Designing a minibinder against a Sphingobacterium TPR repeat protein

Target sequence: MGLHAKLRDAKRAEKDGKFEEAIQCYRSALKQDPLNIQAYSRLMVIFRKQKDYRSELKIINRAIENYQYVQTHHPGNRDPSSLKSATKELAQKLGLLDEKGAPVFQADHLSKWIKRAGTVQKKMS

Starting binder sequence: SLLEKVEEFAKEEQEKEFLLAGRAYFSEELSEEEIKKVWKDFVDVIRRIFREGKAKTEEEAASALAEYVKKKGFSKPLAALAEMGFAAVFDPQ

A model of the two together, with the target as the first chain:
């Protein structure tokens, strides 16, 4: 079954309130595509609504790990302290640097996930 | 050489790495097709800039790329992705 079909089936099951089926479909989609943000987002919502904080934390951490892995293997320099002048000039001309010289386009969902993981851990105490 | 760096980036393995990075940063804003198109456009533009002698340095290539991105009206995510491609070629980690 292809990725698109798995996501379609997961959304249908979720809409129908068949949450165990939806979870299985989203997890299957993540085996095929470990960066599928729709699957992560829907799983996080499902587990949060069920107050299944252990499962919610587990899927958040998996998302963080997979996204961080790809971002740390990014071939291009994004460190404002060591950007070459040509790279910095390009980013400036395109409006991509903040006042501290850092790129303004960060993976916003990664920051949200890290914050939520901390909140979920507190709820598990 | 600068052109050699561009041709190394144009290889299929580098396209796959660029697509993964683009998804890791912009998957909520951009489809995989949009990310792939930016990669192809970036490669073609930079290749042409150097082959036609319009740039001899990274700084000149950066200026020419900036003009291209502005002329085409790239959204901020697309512009960021083009900058990411430039850094991958000329400012690697």
């Amino acid at each position: 079954m292809g990725l698109h079909a798995k996501l379609r089936d997961a959304k249908r099951a979720e809409k129908d309130g068949k949450f165990e089926e939806a979870i299985q479909c989203y997890r299957s989609a993540l085996k095929q595509d470990p960066l599928n943000i729709q699957a992560y987002s829907r799983l996080m919502v499902i587990f949060r609504k069920q107050k299944d904080y252990r499962s919610e934390l587990k899927i958040i951490n998996r998302a963080i790990e997979n996204y961080q892995y790809v971002q740390t293997h990014h071939p291009g320099n994004r460190d404002p302290s060591s950007l070459k002048s040509a790279t910095k000039e390009l980013a400036q001309k395109l409006g991509l640097l903040d006042e501290k010289g850092a790129p303004v386009f960060q993976a916003d969902h990664l920051s949200k996930w890290i914050k939520r993981a901390g909140t979920v851990q507190k709820k598990m105490s | 050489s600068l052109l050699e760096k561009v041709e190394e980036f144009a290889k299929e393995e580098q396209e796959k790495e660029f697509l993964l990075a683009g998804r890791a940063y912009f998957s909520e804003e951009l489809s995989e097709e949009e990310i792939k198109k930016v990669w192809k456009d970036f490669v073609d533009v930079i290749r042409r800039i150097f082959r036609e002698g319009k740039a001899k340095t990274e700084e000149e290539a950066a200026s020419a790329l900036a003009e291209y991105v502005k002329k085409k009206g790239f959204s901020k995510p697309l512009a960021a992705l083009a900058e990411m491609g430039f850094a991958a070629v000329f400012d690697p980690q």

The site spans the target's Asp33 to Ser41, a long stretch of helix and loop from Tyr67 to Leu96, and residues around Phe105 and His109. The 93-residue binder meets it with helices 2, 4 and 5 and neighbouring loops. All structures and outcomes here are computed, so every statement about binding is a prediction, not a measurement. Each variant is compared with the template, the best design up to that point.

What happens on changing binder lysine 5 to leucine? The variant is predicted to bind worse. Lys5, in helix 1, sits near the like-charged target Lys84, while leucine makes no steady contact. Removing that repulsion is apparently outweighed, perhaps because binder Ala87 and Ala88 lose their packing on target Gly76 and Pro75.

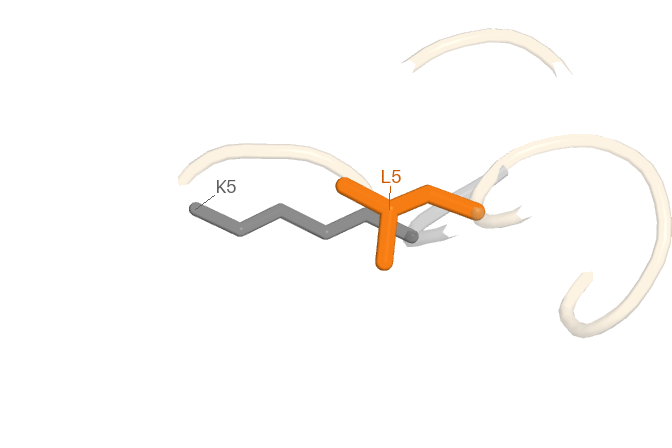
Lysine 5 to leucine, with no target residue near enough to draw; close-ups show old side chains in gray, new ones in orange and target residues in blue. Throughout, dashed lines are the polar contacts of just the one model drawn; the text counts only contacts that most of the models share.

How does methionine 84 to glutamine fare? The predicted effect is strongly negative. Binder Met84, in helix 5, rests against target His74, and with glutamine the model finds no reliable placement for the binder. A polar amide may be a poor replacement for a greasy side chain here.

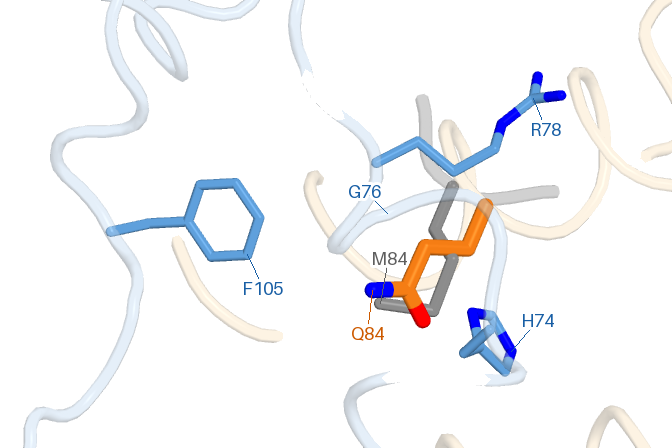
Methionine 84 to glutamine, with target His74, Gly76, Arg78 and Phe105.

What about serine 27 to proline, in the loop after helix 2? This variant is predicted to bind better and becomes the template. Serine touches target Ile37 and hydrogen bonds to target Tyr67. Proline gives up that bond but nestles against target Ile37, Tyr67 and His109. Its nonpolar ring probably suits this patch and may also stiffen the loop.

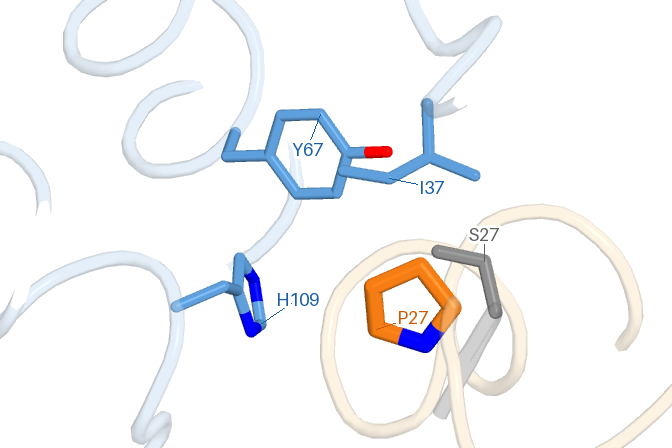
Serine 27 to proline, with target Ile37, Tyr67 and His109.

What does proline 27 to tryptophan do? The modelled interaction gets much weaker. Tryptophan keeps target Ile37 and reaches Gln38, but leaves Tyr67 and His109, and the backbone of binder Ala24 loses a hydrogen bond to target His109. The large ring seems not to fit where proline sits.

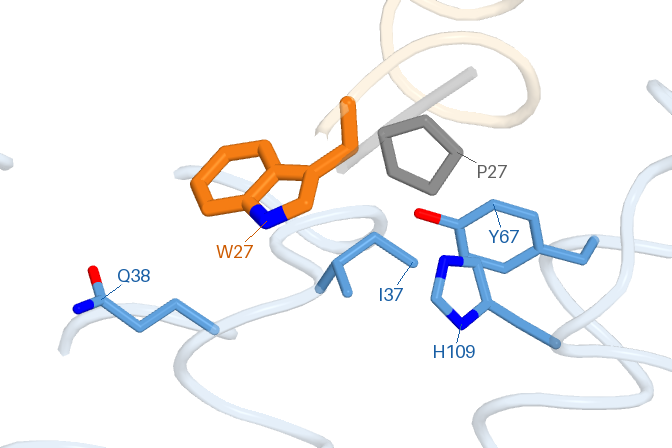
Proline 27 to tryptophan, with target Ile37, Gln38, Tyr67 and His109.

And arginine 23 to valine, in helix 2? By the model, this variant is far less likely to bind. Binder Arg23 forms a salt bridge with target Asp33, and both leans on target Leu35 and hydrogen bonds to its backbone. With valine, no dependable complex emerges, plausibly because a short, uncharged side chain cannot supply those polar links.

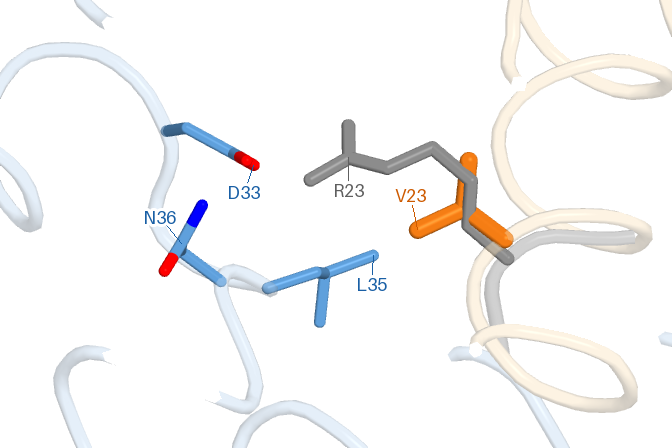
Arginine 23 to valine, with target Asp33, Leu35 and Asn36.

How does the binder respond to proline 27 to arginine? It is predicted to bind far worse. Arginine forms a salt bridge with target Asp33 but abandons proline's contacts with target Ile37, Tyr67 and His109. Binder Arg23 also comes off target Leu35. The new charge pair appears to be a poor trade for the snug fit.

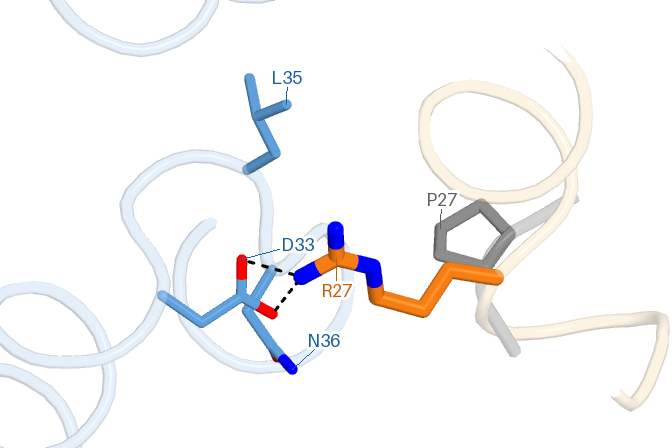
Proline 27 to arginine, with the old binder laid onto the new pose beside target Asp33, Leu35 and Asn36.

What follows from proline 77 to leucine, in helix 5? The substitution is predicted to be harmful. Both residues lie against target Phe105, so the direct contact does not explain the result. Farther along the helix, binder Ala87 loses target Gly76, which may reflect a small shift.

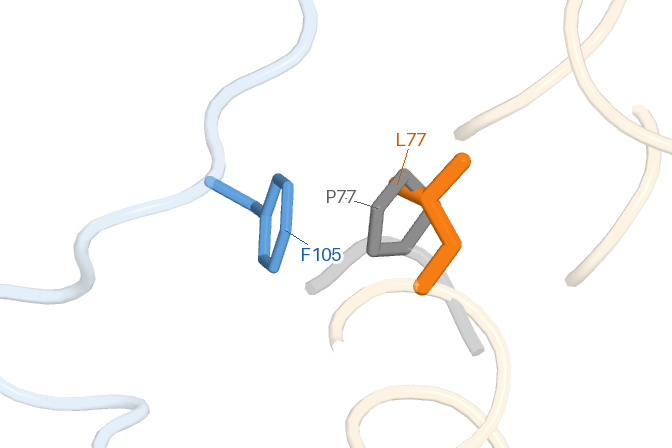
Proline 77 to leucine, with target Phe105.

What if glutamate 28 to tryptophan is paired with alanine 82 to tyrosine? The modelled interaction gets stronger, and both substitutions enter the template. In the loop, binder Glu28 only brushes target Ile37 and Lys112, whereas tryptophan lays its broad ring against target Ile37 and Ser41. In helix 5, Ala82 has no steady contact and tyrosine just grazes target Leu90. Added nonpolar packing may be the reason, but neither substitution is tested alone.

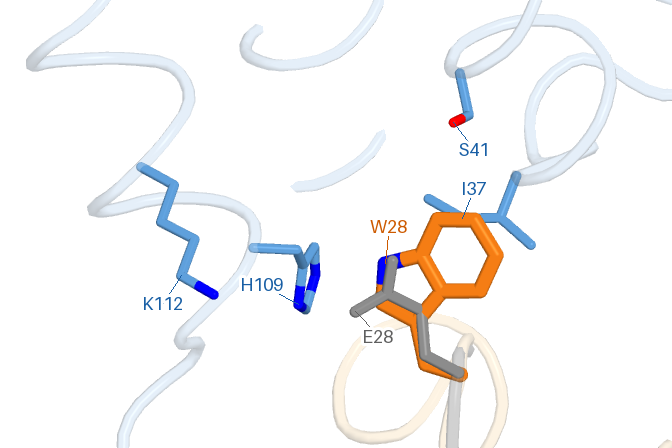
Glutamate 28 to tryptophan, with target Ile37, Ser41, His109 and Lys112.

What comes of alanine 24 to serine, at the end of helix 2? The predicted effect is positive, and the template takes on the serine. Both residues sit against target Val70 and make backbone hydrogen bonds to target Gln71 and His109. The side chain stays small and gains a hydroxyl, but the unchanged contacts leave the gain unexplained.

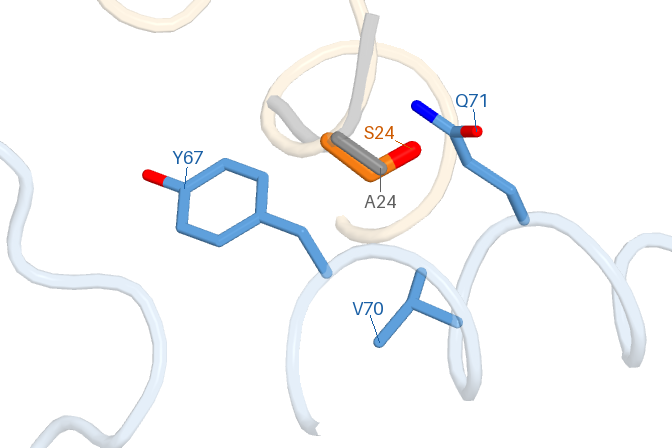
Alanine 24 to serine, with target Tyr67, Val70 and Gln71.

How about phenylalanine 26 to isoleucine, in the adjoining loop? The variant is predicted to bind much worse. Binder Phe26 meets target Phe105, while isoleucine holds no lasting contact. Binder Ser24 also loses its backbone bonds to target Gln71 and His109, suggesting that the aromatic pairing keeps this whole segment in place.

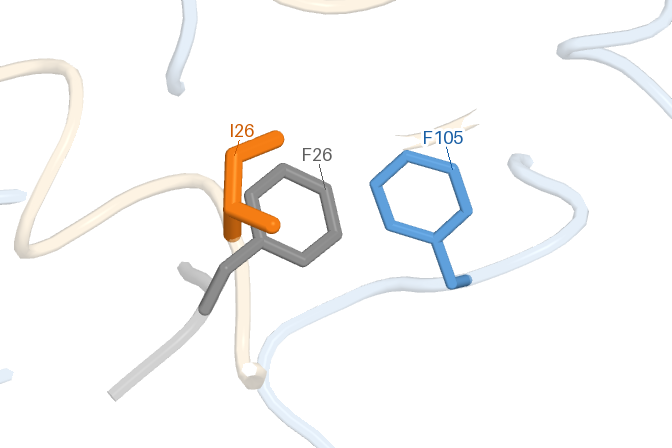
Phenylalanine 26 to isoleucine, with target Phe105.

What is the result of serine 24 to glutamine together with proline 92 to methionine? The pair is predicted to be very harmful. Glutamine spreads over target Tyr67, Val70 and Gln71 but loses the backbone bond to Gln71, and binder Tyr25 comes away from that residue too. In the binder's tail, methionine settles on target Pro75, which proline only skims. Crowding at position 24 is plausible, though the two effects cannot be separated.

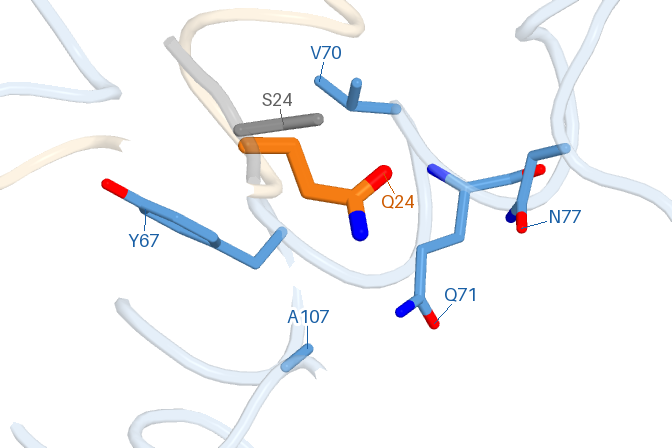
Serine 24 to glutamine, with target Tyr67, Val70, Gln71, Asn77 and Ala107.

Where does lysine 76 to arginine lead? Predicted binding is about the same, so the template keeps lysine. Binder Lys76, in helix 5, hydrogen bonds to the backbone of target Leu94 and Gly95, while arginine rests on target Val104 instead. The charge is preserved, and the exchanged contacts seem to balance.

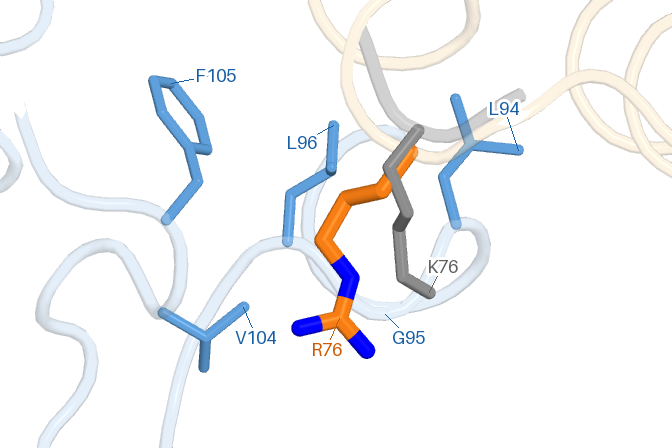
Lysine 76 to arginine, with target Leu94, Gly95, Leu96, Val104 and Phe105.

What about alanine 62 to glutamate combined with alanine 88 to methionine? The model makes this variant much less likely to bind. Binder Ala62, in helix 4, sits against target Ala86, and binder Ala88, in helix 5, against target Pro75. With the longer side chains, no convincing arrangement is found. Either could be too bulky for such close quarters.

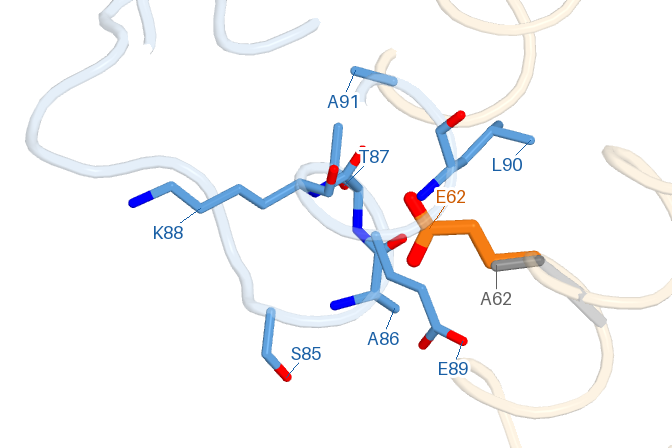
Alanine 62 to glutamate, with the variant laid onto the earlier design's pose beside target Ser85 to Ala91.

How does methionine 84 to glutamine behave alongside phenylalanine 86 to tyrosine? The predicted effect is negative. In this template Met84 touches target Phe105; glutamine moves to target Gly76 and hydrogen bonds to Asn77. Binder Phe86 covers target Ala86, Thr87 and Leu90, and tyrosine lets go of Ala86. Binder Leu65 also loses target Leu90. Both substitutions add polarity where nonpolar packing seems preferred, but their shares are unknown.

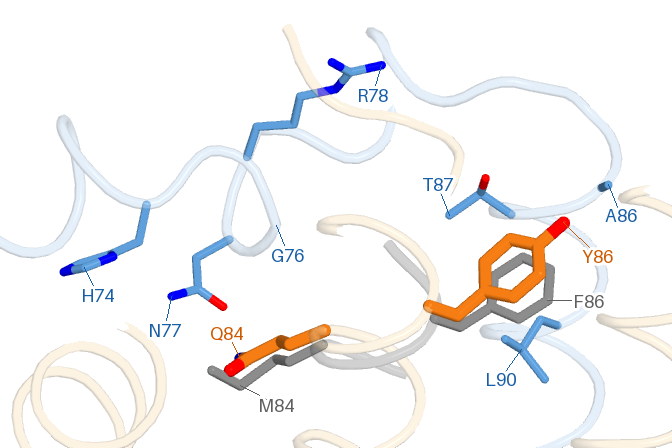
Methionine 84 to glutamine and phenylalanine 86 to tyrosine, with target His74, Gly76, Asn77, Arg78, Ala86, Thr87 and Leu90.

What does proline 27 to valine bring? The modelled interaction becomes far weaker. Valine touches the same target Ile37, Tyr67 and His109, yet binder Trp28 loses target Ser41 and binder Leu65 loses target Leu90. Given the serine, tryptophan and arginine results, proline's advantage may lie in how it shapes the backbone as well as in its compact fit.

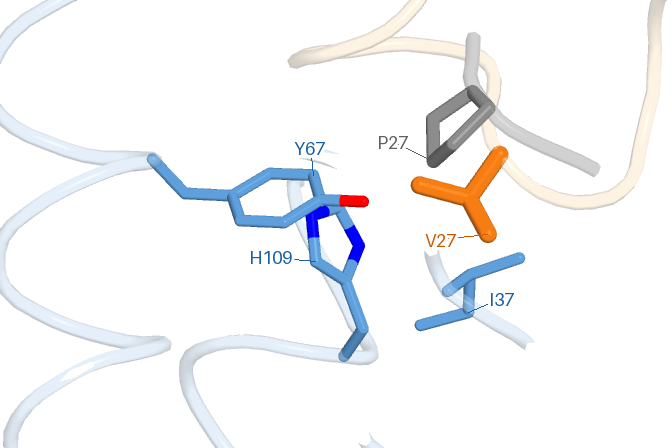
Proline 27 to valine, with target Ile37, Tyr67 and His109.

And alanine 66 to lysine, in helix 4? The substitution is predicted to be severely harmful. Binder Ala66 lies against target Lys93, and with lysine the model cannot place the binder with confidence. A long, positive side chain would probably both crowd and repel the target's lysine.

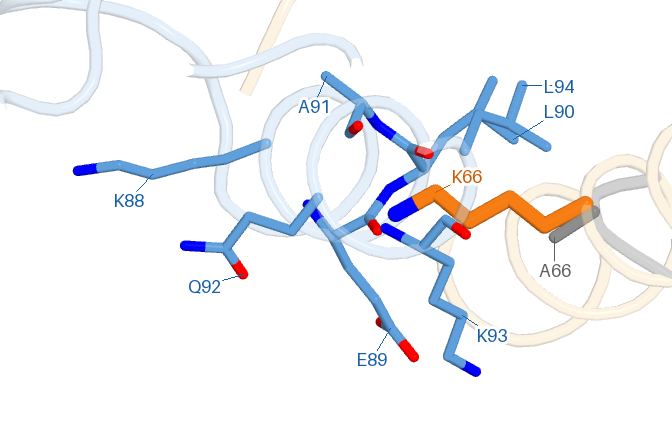
Alanine 66 to lysine, with the variant laid onto the earlier design's pose beside target Lys88 to Leu94.

What happens with glutamate 17 to tryptophan, in helix 2? Predicted binding hardly changes, and the template stays. Binder Glu17 scarcely reaches target His73, while tryptophan lies across target His73, His74 and Pro75. The extra contact brings no clear benefit, perhaps because it is at the rim of the interface.

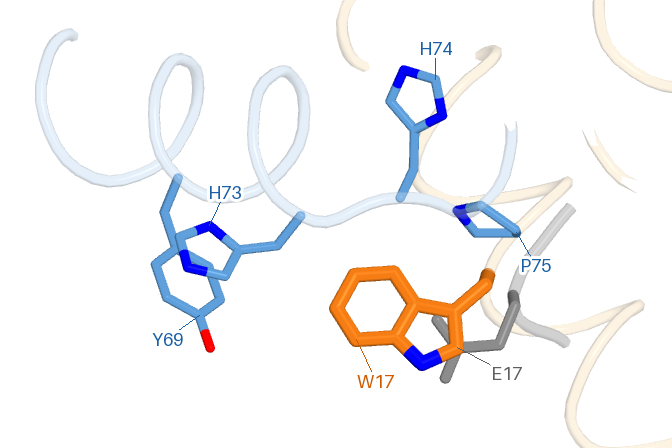
Glutamate 17 to tryptophan, with target Tyr69, His73, His74 and Pro75.

How does glutamine 14 to histidine, in the same helix, turn out? It is predicted to be harmless but no improvement, and is not kept. Binder Gln14 only grazes target Pro75 and histidine makes no steady contact, so little seems to be at stake.

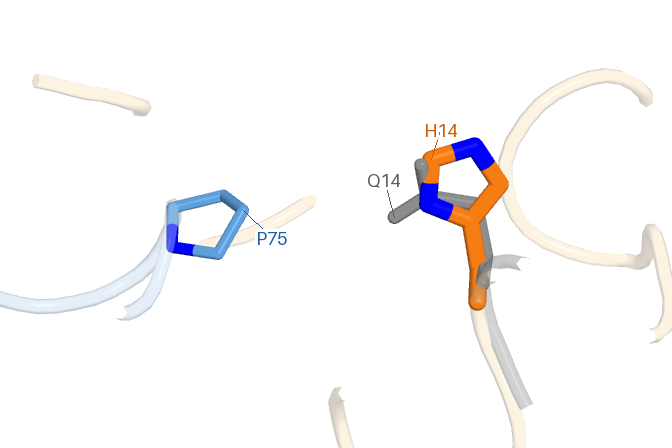
Glutamine 14 to histidine, with target Pro75.

What about phenylalanine 86 to leucine? The variant is predicted to bind worse. Leucine keeps target Leu90 but loses target Ala86 and Thr87. Although still nonpolar, it seems too small to cover the surface that the phenyl ring spans.

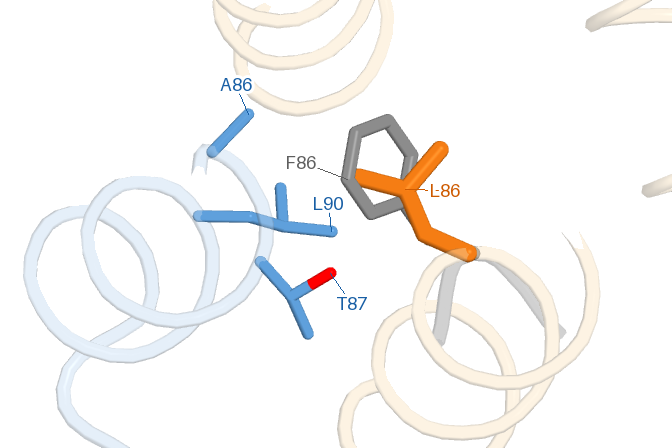
Phenylalanine 86 to leucine, with target Ala86, Thr87 and Leu90.

The best design overall carries serine 27 to proline, glutamate 28 to tryptophan, alanine 82 to tyrosine and alanine 24 to serine. It is predicted to bind far better than the starting binder, and its interface is modelled with confidence.

Final binder sequence: SLLEKVEEFAKEEQEKEFLLAGRSYFPWELSEEEIKKVWKDFVDVIRRIFREGKAKTEEEAASALAEYVKKKGFSKPLAALYEMGFAAVFDPQ

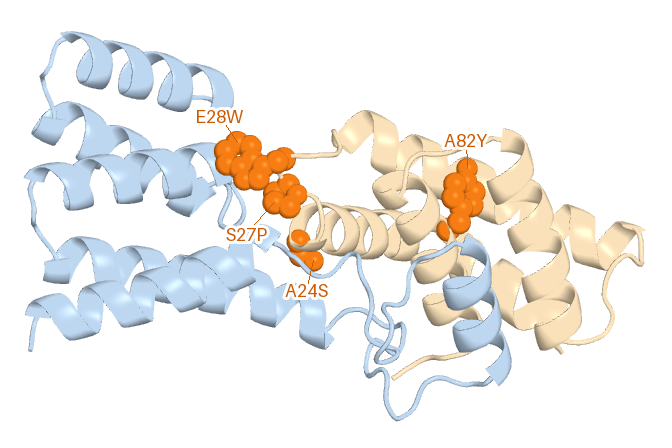
The whole final complex, with the target in pale blue, the binder in pale orange and side chains that differ from the start as orange spheres.

For this target, the predictions favor a precisely shaped binder segment from position 23 to 28. That means arginine at 23 for target Asp33, a small residue at 24 (serine over alanine), phenylalanine at 26 against target Phe105, and proline at 27 against target Ile37, Tyr67 and His109. Tryptophan at 28 is favored in company with tyrosine at 82.

In binder helices 4 and 5, the predictions favor alanine at 66 facing target Lys93, proline at 77, methionine at 84, and phenylalanine at 86 over target Ala86, Thr87 and Leu90. Alanines 62 and 88 are best left small, though they are tested only together. Binder Glu58 and Glu83, which pair with target Lys84 and Arg78, and Asp91, which hydrogen bonds to target Asn77 and Thr87, also carry the modelled interface but are never varied.

The changes to avoid, by these predictions, are replacing Pro27 or Lys5, shortening Arg23, swapping the aromatic rings at 26 and 86 for aliphatic side chains, and adding bulk or charge where the helices lie close. Binder positions 14, 17 and 76 tolerate the substitutions tried, with no predicted gain.